Client: The target is a DUF4926 domain-containing protein from Sandarakinorhabdus: MNIAHFSARHRATPAELDSVRLRVDVVADGITIPAGAEGVVVAVYGDGKACEVEFIAPVHAVVTVELSQIA

The starting antibody Fv is: VH: EVQLQQSGAEIVRSGASVKLSCAASGFTFTSYTMHWVKQRPEQGLEWIGWIRIISGSTAYAPKFQGKATMTADTSSNTAYLQLSRLTSEDTAVYFCNGVRRISVNEYYNYWGQGTTLTVSS VL: DVLMTQTPLSLPVSLGDQASISCRSSQSLQTSNGISYLEWYLQKPGQSPKLLIYKASNRYSGVPDRFSGSGSGTDFTLKISRVEAEDLGVYYCFQTFQLPLTFGGGTKLEIK

Co-folded model of the target and the binder:
Amino acid sequence: MNIAHFSARHRATPAELDSVRLRVDVVADGITIPAGAEGVVVAVYGDGKACEVEFIAPVHAVVTVELSQIA
Amino acid sequence: EVQLQQSGAEIVRSGASVKLSCAASGFTFTSYTMHWVKQRPEQGLEWIGWIRIISGSTAYAPKFQGKATMTADTSSNTAYLQLSRLTSEDTAVYFCNGVRRISVNEYYNYWGQGTTLTVSS
Amino acid sequence: DVLMTQTPLSLPVSLGDQASISCRSSQSLQTSNGISYLEWYLQKPGQSPKLLIYKASNRYSGVPDRFSGSGSGTDFTLKISRVEAEDLGVYYCFQTFQLPLTFGGGTKLEIK
């Protein structure tokens, strides 16, 4: 991964209620939520390195993600 | 205060298309997911799909894939439902339903008043 | 698709009675975190549906405390502790757990 691609994949910590999109697949309740899925930030952890994101498809789930996993 | 004002009743010929509208008054239109719901006179409620206003992303119930197209215009705060190849089965009331999360535990959930569509032969 | 089955289809009551409406889903609506994504709506004659309960048991803003929701997984109940005239209409359960989102068939609450 070159610096330009790396920079484009690292974003500033999102705010609560921001829309975000997965860069990678994550698993919730045994079901893969695929890269590209849209979610809403519902909490930001105090270290600013992770957040909880609500996805409503393909299943409704709240998933802890790292900033590198979202765009 | 948020209001969803839907377009007026429509009578449209079988085989044609129609575009129904749902206009939101409020400054947070882009924060909403807009659902569309169909209700035929002798039947209950059917979920058509949703559109995430900020991105334009959609999901449709399989029954409405290819029948319904949802779009939104953020400059006019209006969501649209287009129905194609109309048949008598499309005669119904169509509701828009705007949903927005405002905190971990709270949502706004607003409904338009419904638009009656009658498909004539 | 998740099939939502409501019982009864019609529930005649006298004003002041307790009413109880059942909704069953063909699959669990519950996440690993224990949240069940089940909503209850009331549609009065000539009106749009109105949200009463979300996440199985949370009352929506402005909904009287005589309405309560319970259940998890696949079996859900809406209770009205003392039915008032404005409570008459058709009640729908609605799952928001999995696409496509699906309604129950409805339960009509009406006067005996």

Where do they meet?

Consultant: On target strands bearing L17, E38, V42 and E54, and loops bearing D29, I56, A57 and H60. Binder residues carry VH or VL here, target residues have no prefix, and numbering is sequential along each chain. Every structure and binding outcome is computed, not measured.

Client: Suppose the first round swaps R to I at VH position 101 and L to W at VL position 99. Is that an upgrade?

Consultant: No, a predicted downgrade. VH R101 forms a salt bridge with E54 and rests against L17 and V42, while VL L99 meets A57. The variant cannot be placed reliably, and neither mutation can be blamed alone.

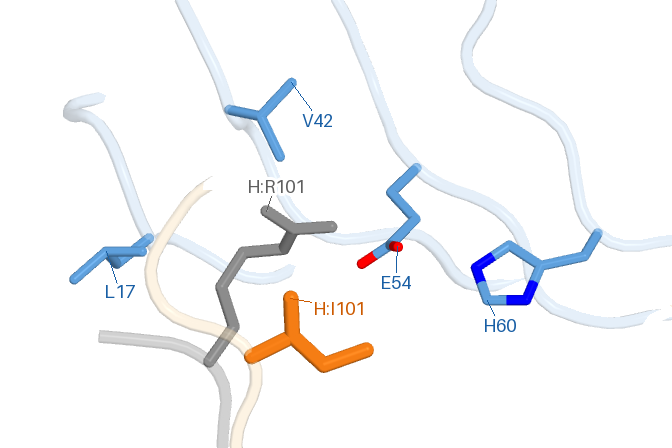
R to I at VH position 101, overlaid on the earlier pose, with the old side chain gray, the new orange, and target L17, V42, E54 and H60 blue. Here and below, any dashes link polar atoms that lie close in one sampled model; the description keeps to bonds found in a majority of the models.

Client: True or false: S to A at VH position 55 changes binding very little.

Consultant: False; predicted binding deteriorates. Alanine lacks the hydroxyl that hydrogen-bonds to E38, a possible cause, though the variant's placement is uncertain.

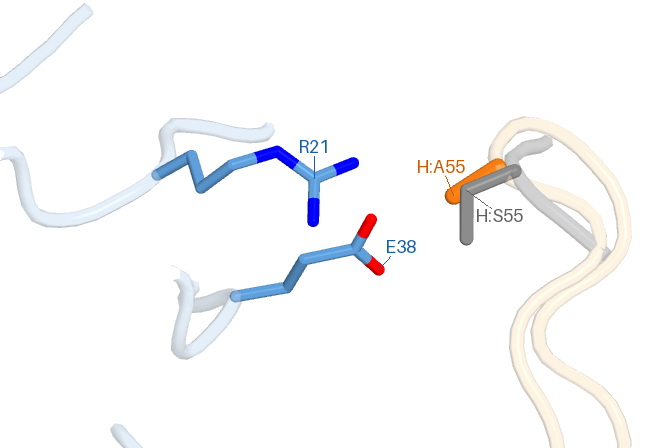
S to A at VH position 55, with target R21 and E38.

Client: What do F to K at VL position 97 and Q to M at VL position 98 do to the complex?

Consultant: They strengthen it in the model, and both carry forward. VL K97 keeps the backbone-to-backbone hydrogen bond with H60 and adds another bond to that backbone, packing against V59 and a salt bridge to acidic D29. VL M98 only grazes V59, much like the glutamine, and VL S32 loses a bond to D29. Lysine looks the likelier contributor, but this round doesn't isolate it.

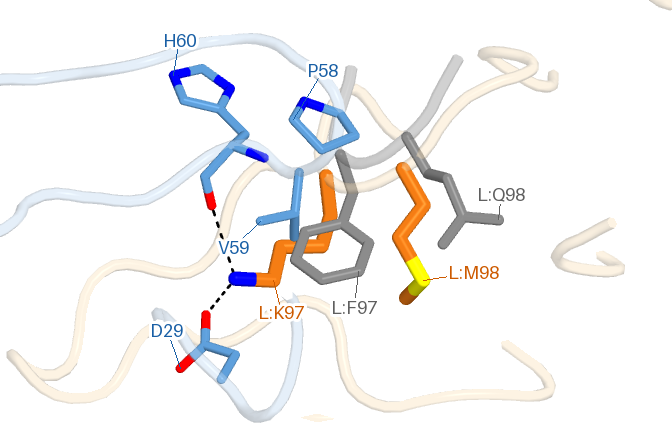
F to K at VL position 97 and Q to M at 98, with target D29, P58, V59 and H60.

Client: Would S to D at VH position 103 with K to S at VL position 97 be an upgrade?

Consultant: No, a large predicted downgrade, with no dependable structure. VH S103 only brushes L17, whereas serine at VL position 97 cannot replace lysine's salt bridge to D29.

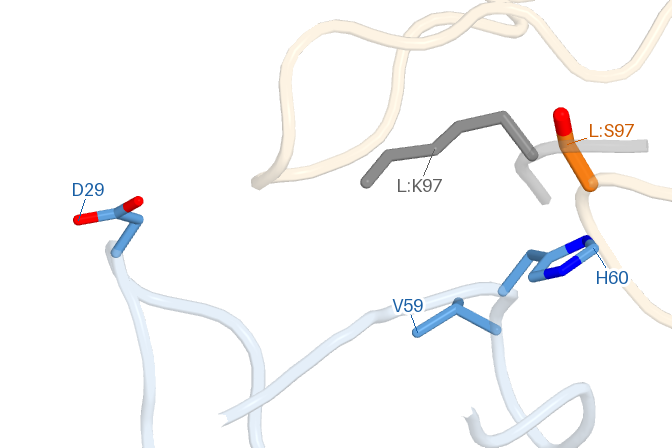
K to S at VL position 97, with target D29, V59 and H60.

Client: True or false: against the best design so far, S to M at VH position 55 changes little.

Consultant: True, by prediction, so serine stays. It now hardly reaches E38, and methionine's packing there brings no evident benefit.

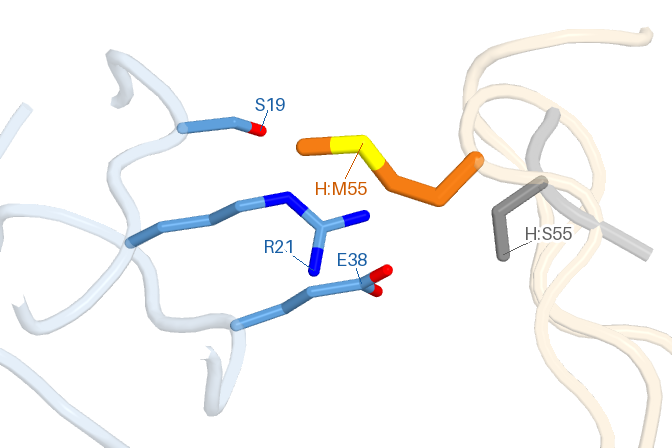
S to M at VH position 55, with target S19, R21 and E38.

Client: What do S to G at VH position 55 and R to Y at VH position 101 do to the complex?

Consultant: They weaken it greatly in the model, leaving its geometry unresolved. Tyrosine cannot supply arginine's charge opposite E54, though glycine may also loosen its own loop.

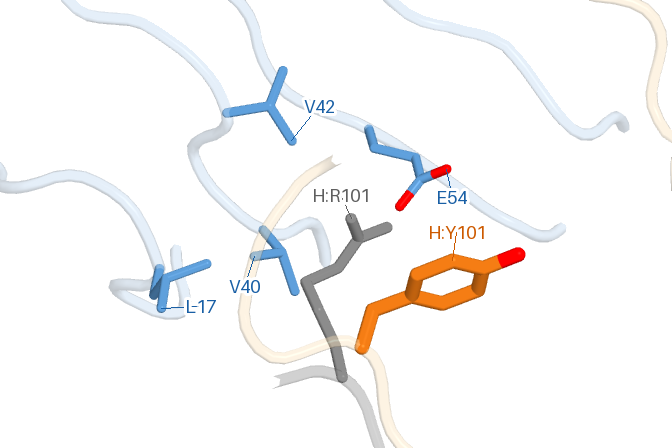
R to Y at VH position 101, overlaid on the earlier pose, with target L17, V40, V42 and E54.

Client: Suppose we swap Y to F at VH position 107 and T to P at VL position 96. An upgrade?

Consultant: No, a predicted downgrade. Phenylalanine loses tyrosine's faint contact with E54, while proline keeps the backbone hydrogen bond to H60. Either the missing hydroxyl or proline's rigidity could be responsible.

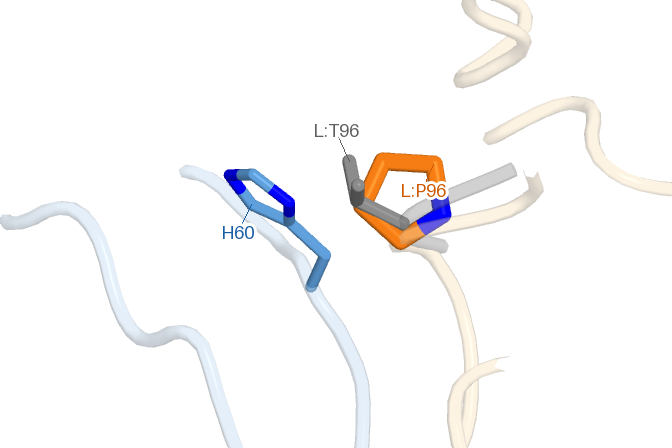
T to P at VL position 96, with target H60.

Client: True or false: N to S at VL position 33 hardly affects binding.

Consultant: True in the model, and asparagine stays. A glancing contact with V62 disappears, while VL T96 gains a hydrogen bond to H60.

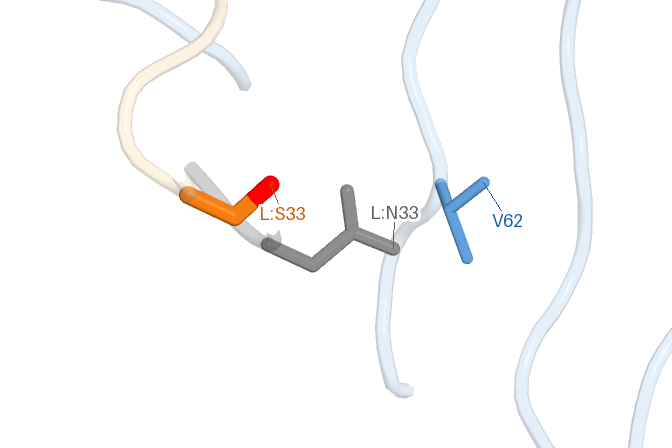
N to S at VL position 33, with target V62.

Client: What does T to Y at VL position 31 do to the complex?

Consultant: It is predicted to weaken it sharply. Threonine skims D29, H60 and A61, so a bulky ring may not fit, but there is no trustworthy structure to confirm that.

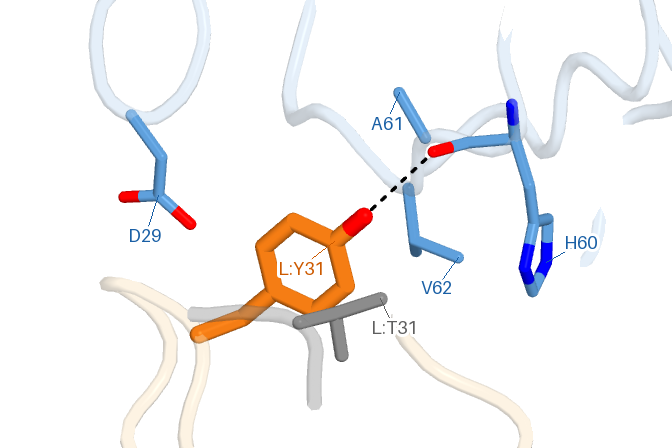
T to Y at VL position 31, with target D29, H60, A61 and V62.

Client: Would S to D at VH position 103 alone be an upgrade?

Consultant: No, more of a wash by prediction, so serine stays. Both residues just brush L17. This points to losing VL K97 as the trouble in the earlier pairing.

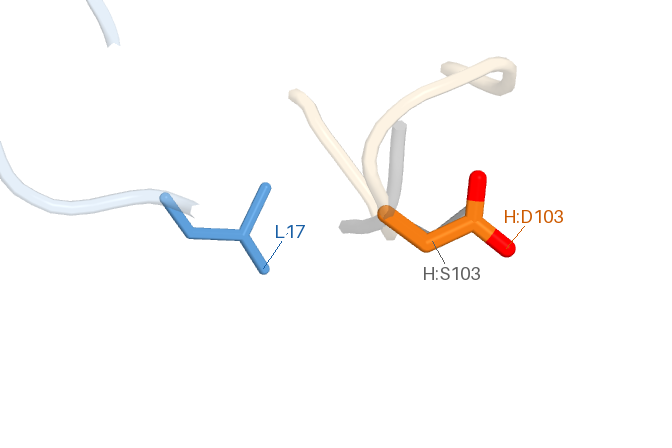
S to D at VH position 103, with target L17.

Client: True or false: W to M at VH position 50 changes binding very little.

Consultant: False; computed binding deteriorates. Tryptophan lies against I56 and A57. Slimmer methionine probably covers that nonpolar patch less well, although its placement is unclear.

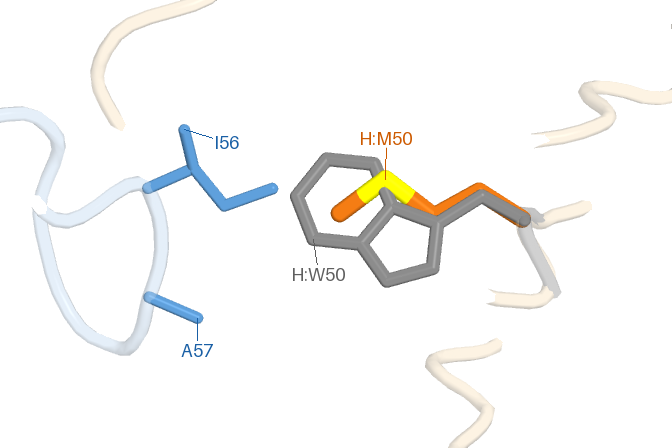
W to M at VH position 50, overlaid on the earlier pose, with target I56 and A57.

Client: What does M to Y at VL position 98 do to the complex?

Consultant: It strengthens the modelled complex and joins the best design so far. Where methionine grazes V59, tyrosine packs against both I31 and V59, its broad ring apparently suiting these hydrophobic residues. VL K97 also gains packing against D29, and VL L99 against P58.

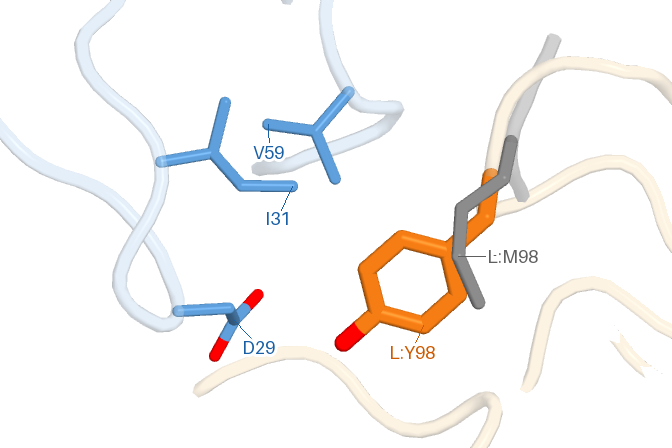
M to Y at VL position 98, with target D29, I31 and V59.

Client: Suppose we swap K to Y at VL position 97. Is that an upgrade?

Consultant: No, a steep predicted downgrade, without a reliable pose. Lysine engages D29, V59 and H60, and a neutral ring cannot reproduce its salt bridge, which likely matters.

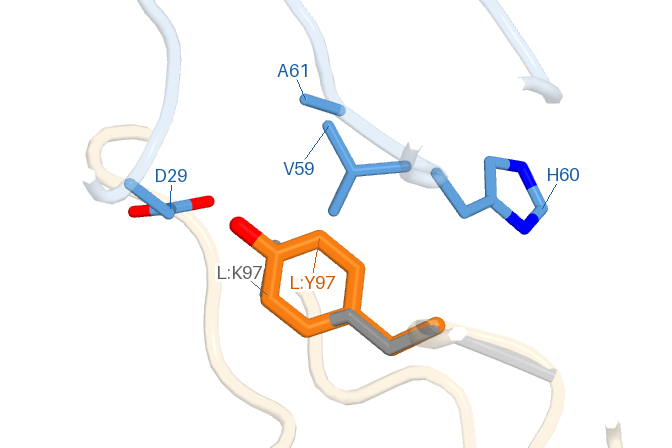
K to Y at VL position 97, overlaid on the earlier pose, with target D29, V59, H60 and A61.

Client: True or false: R to H at VH position 101 makes little difference.

Consultant: False; predicted binding deteriorates. Histidine keeps the V40 contact and adds L17, but the E54 salt bridge becomes a hydrogen bond, and VL Y37 loses its bond to E54. Despite gains elsewhere, that acid seems to need a positive partner.

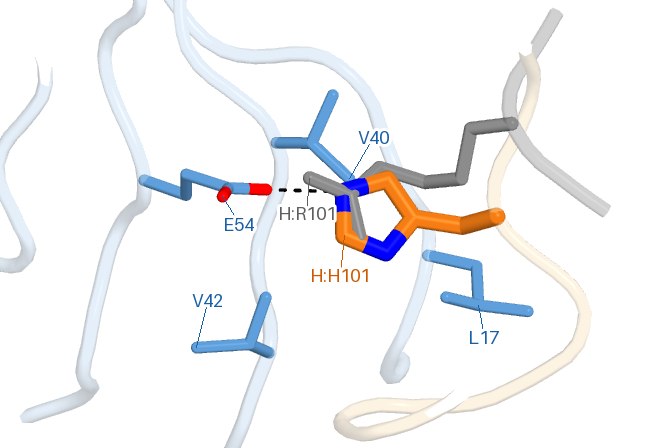
R to H at VH position 101, with target L17, V40, V42 and E54.

Client: What do V to Y at VH position 104 and K to Q at VL position 97 do to the complex?

Consultant: They weaken it, by prediction. Either residue at VH position 104 meets V42, but glutamine retains only lysine's backbone-to-backbone bond with H60. VL Y98 also loses I31, and VL L99 loses P58. The lost charge is a plausible cause, though not isolated.

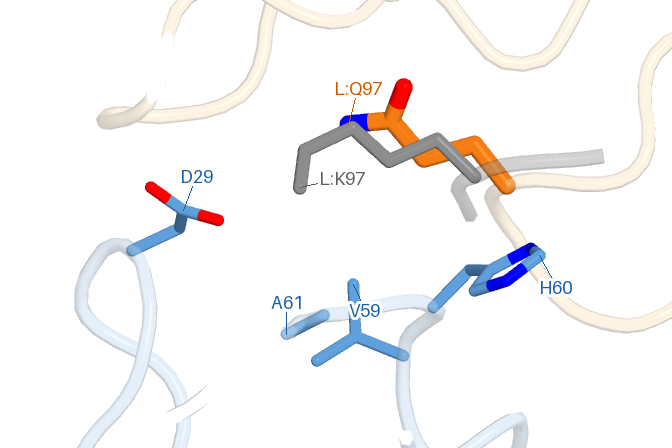
K to Q at VL position 97, with target D29, V59, H60 and A61.

Client: Would Y to E at VH position 108 with L to Y at VL position 99 be an upgrade?

Consultant: Yes, a large predicted upgrade, and both are kept. Leucine meets only P58, whereas VL Y99 spreads over I56, A57 and P58 and hydrogen-bonds to the I56 backbone. VH V104 gains contact with E16 and VL T31 bonds to the V62 backbone, while VH W50 loses A57. Neither residue at VH position 108 steadily touches the target, so VL Y99 is the visible explanation, but glutamate could help indirectly.

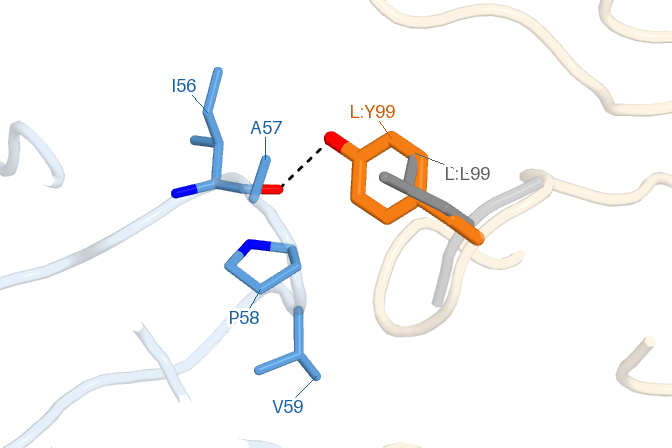
L to Y at VL position 99, with target I56, A57, P58 and V59.

Client: True or false: Y to R at VL position 98 changes binding very little.

Consultant: False; computed binding deteriorates severely. Tyrosine's packing gives way to marginal contacts with D29, I31 and V59. Even with an acid nearby, this spot appears to favor hydrophobic coverage over charge.

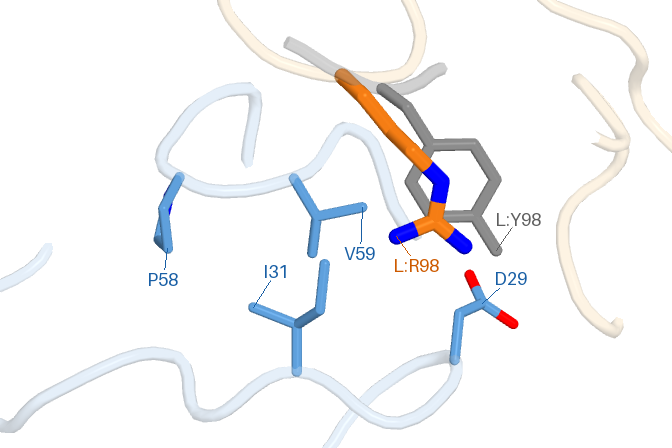
Y to R at VL position 98, with target D29, I31, P58 and V59.

Client: What do T to I at VL position 96 and Y to H at VL position 98 do to the complex?

Consultant: They weaken it in the model. Isoleucine keeps the backbone bond to H60 and adds packing there, but histidine loses I31 and scarcely reaches V59. The smaller, more polar ring may be the cause, though the mutations aren't separated.

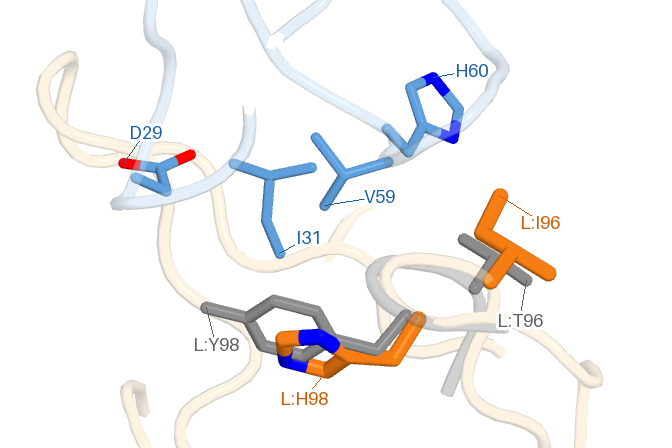
T to I at VL position 96 and Y to H at 98, with target D29, I31, V59 and H60.

Client: Which design comes out best overall?

Consultant: The one from round sixteen, predicted to bind far better than the start, with a confidently modelled interface. It carries VH E108, VL K97, VL Y98 and VL Y99: VH: EVQLQQSGAEIVRSGASVKLSCAASGFTFTSYTMHWVKQRPEQGLEWIGWIRIISGSTAYAPKFQGKATMTADTSSNTAYLQLSRLTSEDTAVYFCNGVRRISVNEYENYWGQGTTLTVSS VL: DVLMTQTPLSLPVSLGDQASISCRSSQSLQTSNGISYLEWYLQKPGQSPKLLIYKASNRYSGVPDRFSGSGSGTDFTLKISRVEAEDLGVYYCFQTKYYPLTFGGGTKLEIK

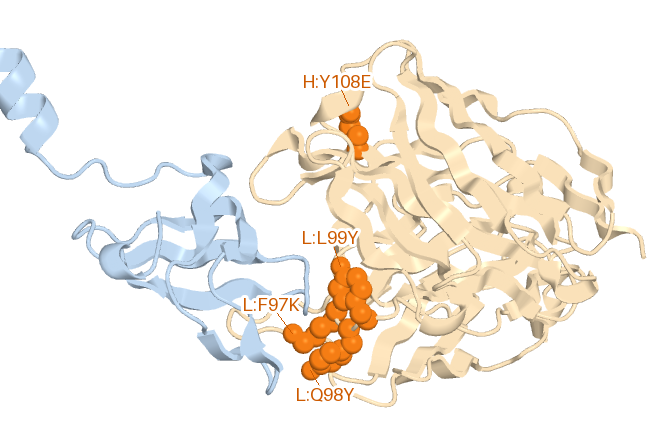
The final complex, with the target pale blue, the binder pale orange and the mutated side chains as orange spheres.

Client: So what does this target want from a binder?

Consultant: The predictions favor two positive charges facing its acids: VH R101 at E54 and VL K97 at D29. They favor large aromatics on its nonpolar patches: VL Y98 against I31 and V59, VL Y99 along I56 to P58, and VH W50 against I56. Around these, VH V104 packs against E16, L17 and V42, VH Y107 and VL Y37 hydrogen-bond to E54, and the backbones of VL T96 and VL K97 hold H60.

They disfavor removing either charge, shrinking VH W50, putting arginine at VL position 98 or placing a bulky ring at VL position 31. Peripheral swaps, such as aspartate at VH position 103 or serine at VL position 33, are expected to change little.